The target is an anti-sigma factor antagonist from Bacteroidales.

Target sequence: MEIEILKEDNKLRIIPKGRLDTSAATEFDSKVASAGEKIDTDVEIDCHELEYISSSGLRSFISILKKARENDKKVTVNGLTPQLKSIFDMTGFSKLFNI

Starting antibody Fv, with heavy (HC) and light (LC) chains each numbered sequentially: VH: DVHLQESGPGLVKPSQSLSLTCYVTGYSVIDSALQTWIRQFPGNKLEWMGYIVLFDVTFYNPSLKNRISITRDTSKNQFFLKLNSVTAEDTASYYCAAEIYLDGRYMNYWGQGTTLTVSS VL: QIVLTQSPAIMSASPGEKVTLTCSASSTISTSRMYWYQQKPGSSPKLWIYSASILASGVPARFSGSGSGTSYSLTISSLEAEDGASYFCHQDTYGSETFGGGTKLEIK

All structures and binding changes described here are computed predictions, not experimental observations.

## Step 1: HC F55->Y

Benchmarked against the starting design, the HC F55->Y variant ranks lower for predicted binding. In CDR-H2, the phenylalanine rests against target S55, L58 and R59. Tyrosine keeps R59, reaches F93 and hydrogen-bonds to the S55 backbone, but loses L58, while LC Y94 loses its backbone hydrogen bond to target R69. A hydroxyl may be a poor fit for this partly hydrophobic patch. HC F55 stays.

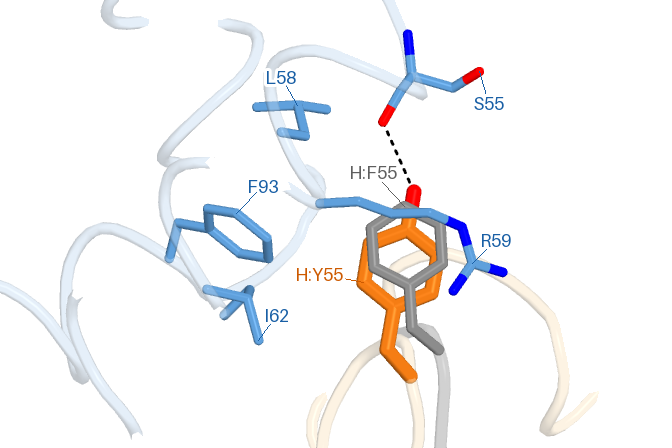
HC F55->Y, with the old side chain in gray, the new one in orange, and target S55, L58, R59 and F93 in blue. Here and below, any dashes link polar atoms that lie close in one sampled model; the text counts only contacts that most of the models share.

## Step 2: LC R33->L

LC R33->L probably makes little difference to predicted binding. The CDR-L1 arginine contacts target K95 and hydrogen-bonds to the backbone of S94, K95 and F97, whereas leucine only contacts N98. The LC Y94 bond to target R69 also goes. The arginine's hydrogen bonds may barely repay the cost of drawing a charge out of water. The mutation is not kept.

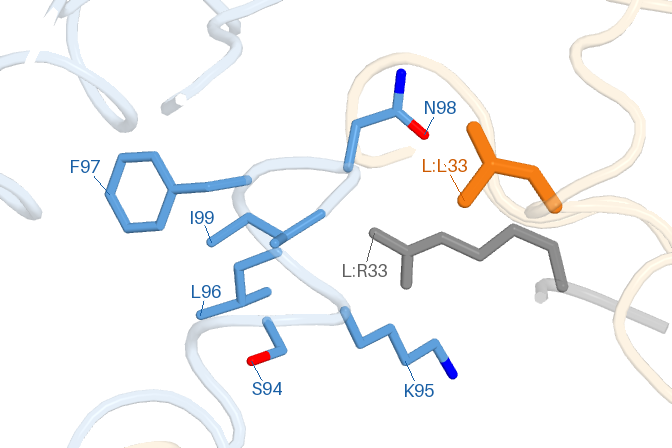
LC R33->L beside target S94, K95, F97 and N98.

## Step 3: LC Y94->Q

Introducing LC Y94->Q is predicted to raise binding to the target. In CDR-L3, glutamine preserves the backbone bond to target R69 and the N98 contact, gives up K74, and adds a hydrogen bond to the V75 backbone. Its flexible amide seems well suited to accessible main-chain groups. Elsewhere, HC Y101 gains a hydrogen bond to target D89, and LC R33 trades its bonds to target S94 and F97 for contact with N98. The mutation is carried forward.

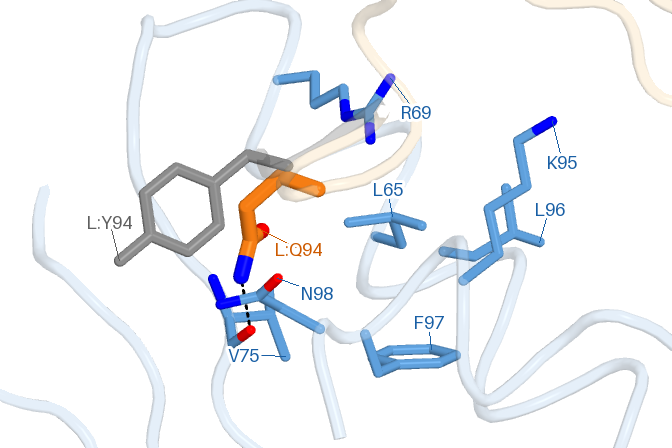
LC Y94->Q with target R69, V75 and N98.

## Step 4: HC V53->L

Against the best design so far, the HC V53->L variant ranks lower for predicted binding. The CDR-H2 valine touches target L96. Leucine reaches F93 as well, but HC F59 loses target I62, and LC R33 exchanges target N98 for a bond to the S94 backbone. The longer side chain may disturb neighbouring packing. Valine stays.

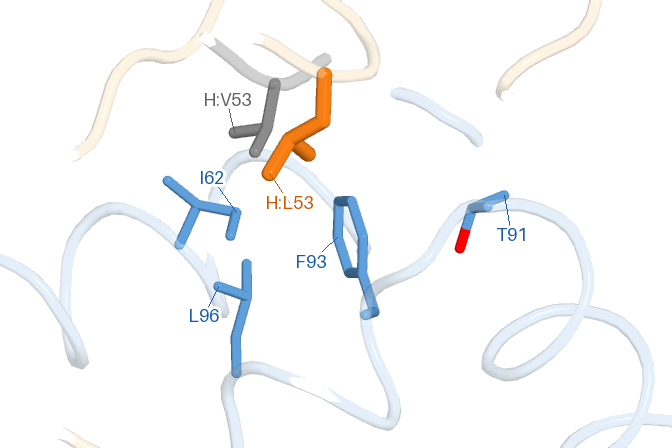
HC V53->L near target I62, F93 and L96.

## Step 5: HC L34->Q/V57->E/E99->W/Y101->N

HC L34->Q/V57->E/E99->W/Y101->N probably leaves modelled binding about the same. HC Q34 only grazes the target where leucine sat against G92 and K95. HC E57 keeps target I62 and forms a salt bridge with K66, while HC W99 contacts target K95 without the former salt bridge. HC N101 bonds to the target D89 backbone, replacing the tyrosine's side-chain bond and packing. Gains and losses may cancel, and the set is dropped.

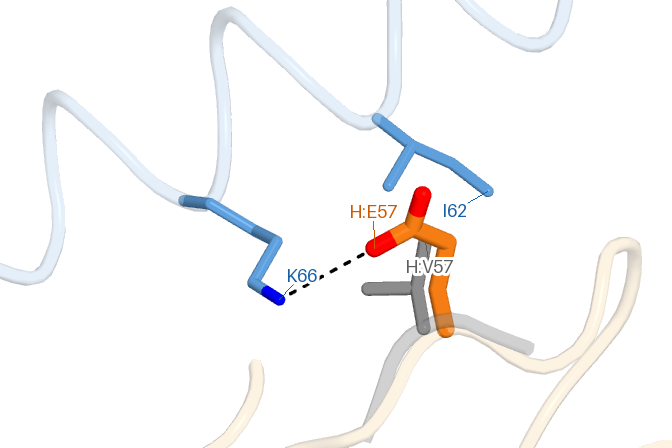
HC V57->E with target I62 and K66.

## Step 6: HC T58->L

Introducing HC T58->L is expected to lower binding. This CDR-H2 position hydrogen-bonds to target K66 through its own backbone with either side chain, so the contacts do not explain the result. Threonine stays.

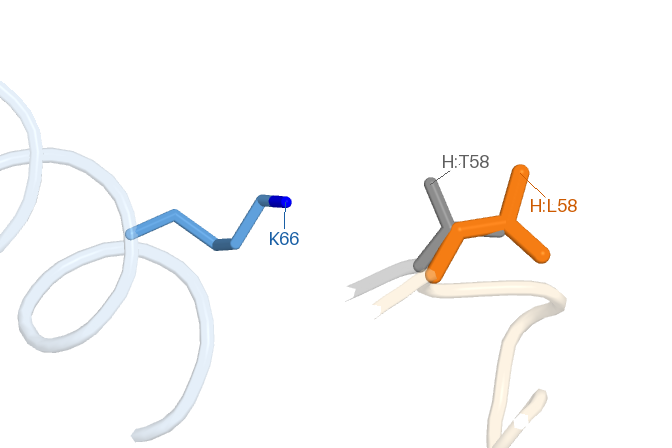
HC T58->L beside target K66.

## Step 7: LC R33->Y

Benchmarked against the best design so far, the LC R33->Y variant ranks higher for predicted binding. Tyrosine keeps the arginine's contacts with target K95 and N98, lies against S94 and hydrogen-bonds to its backbone. New hydrogen bonds also join LC D92 to target N98 and LC Q94 to target F97. A neutral ring plausibly sits more comfortably beside a lysine than another positive charge does, though leucine's result suggests that removing the charge is not enough. The mutation is kept.

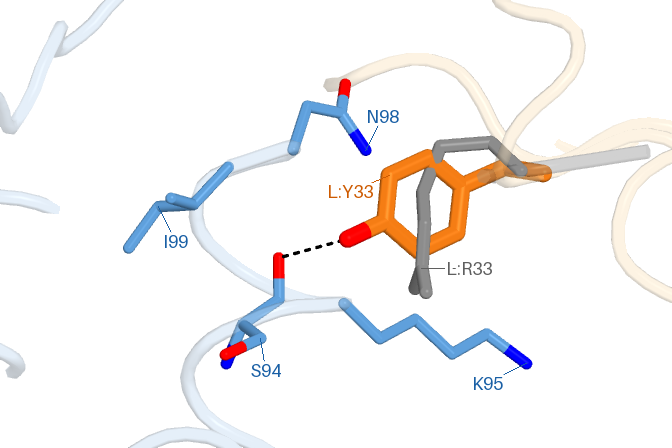
LC R33->Y with target S94, K95 and N98.

## Step 8: HC A33->S/Y101->M/Y106->Q and LC Y33->T

HC A33->S/Y101->M/Y106->Q with LC Y33->T probably impairs modelled binding. HC positions 33 and 106 remain at the fringe of the interface. HC M101 keeps target D89 but loses M90, and LC T33 keeps target N98 but loses S94 and K95. Lost aromatic packing may outweigh a new hydrogen bond from LC Y35 to target K95, but no single mutation can be blamed. None is kept.

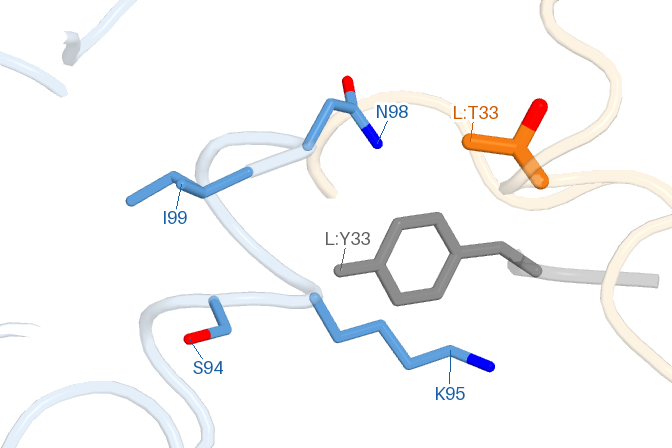
LC Y33->T near target S94, K95 and N98.

## Step 9: HC S32->Q/Y51->V and LC Y33->I/D92->L

Introducing HC S32->Q/Y51->V with LC Y33->I/D92->L is predicted to raise binding. HC Q32 comes just within reach of target M90, T91 and G92, while HC V51 loses target L96. LC I33 retains only target N98, and LC L92 gives up the salt bridge to target K95 and the backbone bond to N98.

Meanwhile, HC Y106 in CDR-H3 settles against target G92 and K95 and hydrogen-bonds to the D89 backbone. Since the mutated sites mostly lose contacts, the benefit may come from this rearrangement. All four mutations are carried forward, their separate effects unknown.

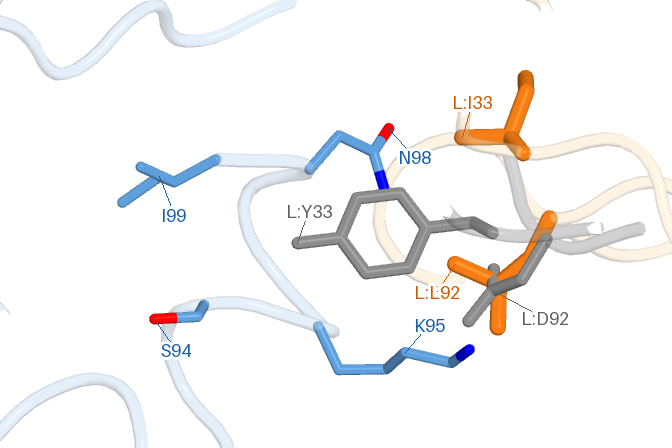
LC Y33->I/D92->L with target S94, K95 and N98.

## Step 10: HC F59->P

Compared with the best design so far, the HC F59->P variant ranks far lower for predicted binding. The CDR-H2 phenylalanine spans target L65, K66, R69 and L96, whereas proline reaches only L96. The pose shifts, and despite some new contacts, HC V57 loses target I62 and HC T58 its bond to target K66. Both the missing ring and proline's backbone constraint could contribute. Phenylalanine stays.

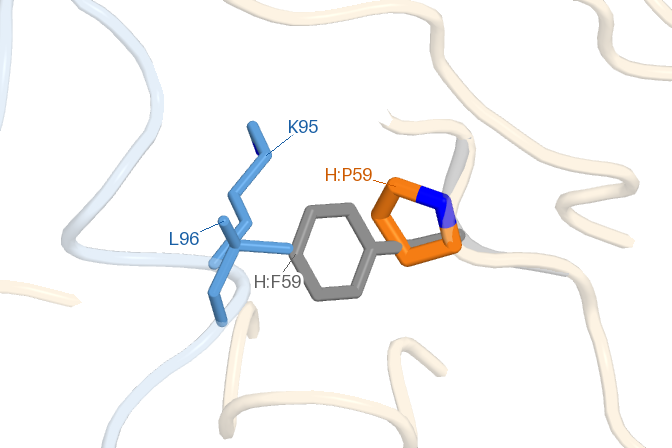
HC F59->P near target K95 and L96, with the old binder laid onto the new pose.

## Step 11: HC F55->Y/Y101->F and LC Y35->G/T93->S

HC F55->Y/Y101->F with LC Y35->G/T93->S is predicted to impair binding severely. HC Y55 keeps the phenylalanine's contacts, while HC F101 retains its packing but loses the hydrogen bond to target D89. LC G35 loses the packing and hydrogen bond with target K95, and LC S93 swaps target K74 for a bond to N98. HC E99 also stops packing against target K95. A looser hold on that lysine is a plausible cause, though HC F55->Y was already unfavourable alone. The set is dropped.

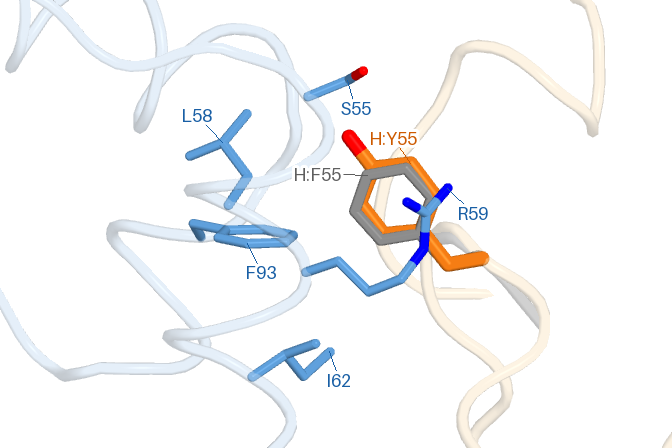
HC F55->Y with target S55, L58 and R59.

## Step 12: HC Q32->H

Introducing HC Q32->H is expected to leave binding essentially intact. Where the CDR-H1 glutamine only brushes the target, histidine rests on M90 and hydrogen-bonds to its backbone. LC Y35 loses its packing against target K95, which may offset the gain. Glutamine stays.

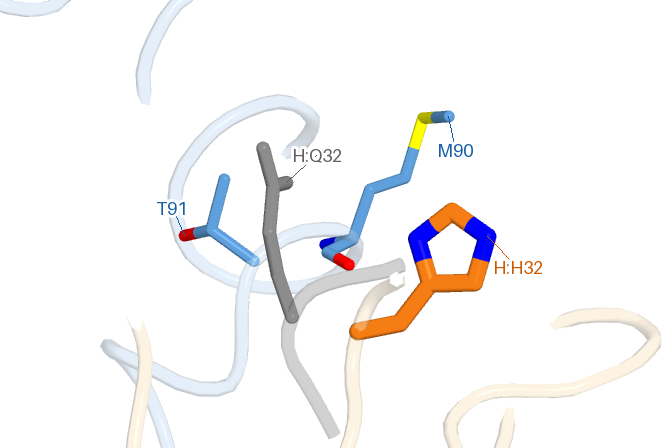
HC Q32->H beside target M90 and T91.

## Step 13: HC F55->E

Against the best design so far, the HC F55->E variant ranks far lower for predicted binding. It cannot be placed reliably on the target, so its contacts are unknown. Replacing the ring that covers target S55, L58 and R59 with a carboxylate probably sacrifices hydrophobic packing, despite the nearby arginine. The mutation is dropped.

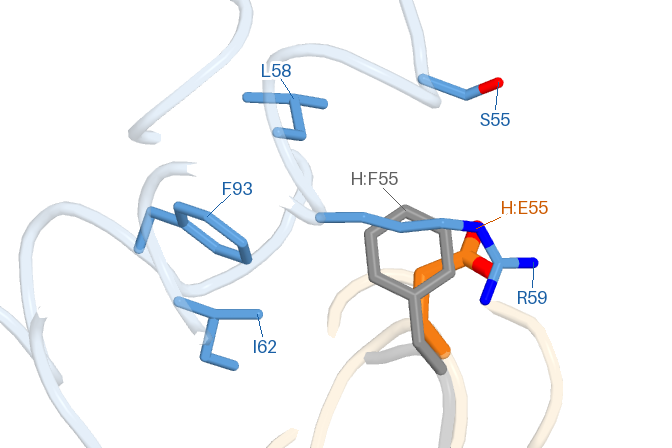
HC F55->E laid onto the earlier design's pose, near target S55, L58 and R59.

## Step 14: LC Q94->Y

LC Q94->Y, a return to the starting residue, probably impairs modelled binding. By now the glutamine nestles among target L65, K74, V75 and F97, bonds to the V75 and F97 backbone, and uses its own backbone to bond to R69 and N98. Tyrosine keeps only the R69 bond and lies against K95 and L96 instead. This supports the inference that a slim amide suits the site. Glutamine stays.

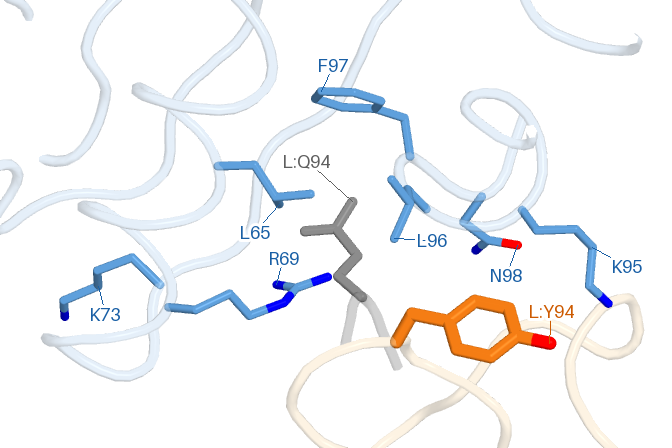
LC Q94->Y with target R69, K95, L96 and F97.

## Step 15: HC L34->F/L54->I/F55->H and LC L92->G

Introducing HC L34->F/L54->I/F55->H with LC L92->G is predicted to lower binding. The pose shifts: HC I54 leaves target T91 and F93 for I62, and HC H55 leaves target S55, L58 and R59 for I62 and K66. HC F34 keeps target K95 and trades G92 for L96, while LC position 92 remains peripheral. CDR-H2 appears to slide off its hydrophobic patch, though the responsible mutation is not isolated. None is kept.

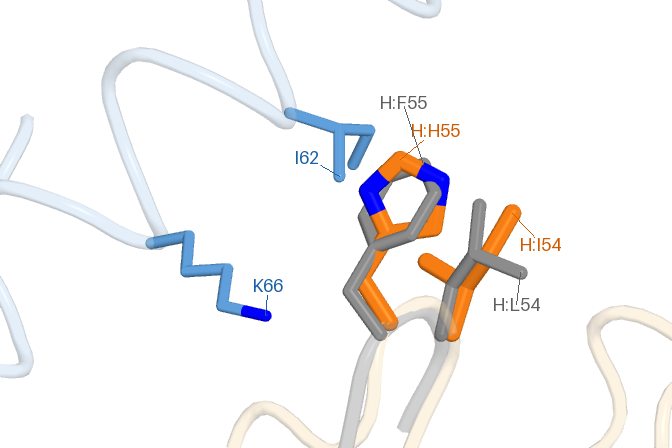
HC L54->I/F55->H near target I62 and K66, with the old binder laid onto the new pose.

## What the predictions favor

The best design overall comes from step 9. It carries HC S32->Q/Y51->V and LC R33->I/D92->L/Y94->Q, has a confidently modelled interface, and ranks far above the start for predicted binding.

Final sequence: VH: DVHLQESGPGLVKPSQSLSLTCYVTGYSVIDQALQTWIRQFPGNKLEWMGVIVLFDVTFYNPSLKNRISITRDTSKNQFFLKLNSVTAEDTASYYCAAEIYLDGRYMNYWGQGTTLTVSS VL: QIVLTQSPAIMSASPGEKVTLTCSASSTISTSIMYWYQQKPGSSPKLWIYSASILASGVPARFSGSGSGTSYSLTISSLEAEDGASYFCHQLTQGSETFGGGTKLEIK

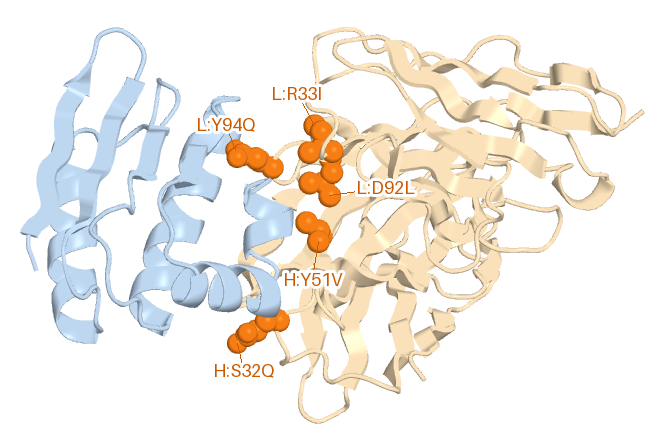
The final complex, with the target in pale blue, the binder in pale orange and side chains that differ from the start as orange spheres.

The predictions favor a hydrophobic CDR-H2 against the target's helices. That means phenylalanine at HC 55 for target S55, L58 and R59, and at HC 59 for target L65, K66, R69 and L96. Alongside them, the aliphatic HC V53, HC L54 and HC V57 cover target L96, F93 and I62. At LC 94, glutamine is preferred to tyrosine, apparently because it bonds to the target backbone at V75 and F97.

In the best design, target K95 is surrounded by HC L34, the acidic HC E99, and the tyrosines HC Y106 and LC Y35, while HC Y101 bonds to target D89. LC 33 does well with tyrosine or, in combination with other mutations, isoleucine. The salt bridge from LC 92 appears dispensable in that combination.

The predictions argue against polar or charged replacements at HC 55, proline at HC 59, and leucine at HC 53 or HC 58. Combined mutations also suggest caution in stripping the tyrosines around target D89 and K95. An added hydrogen bond or salt bridge does not reliably improve predicted binding, especially when it costs existing packing.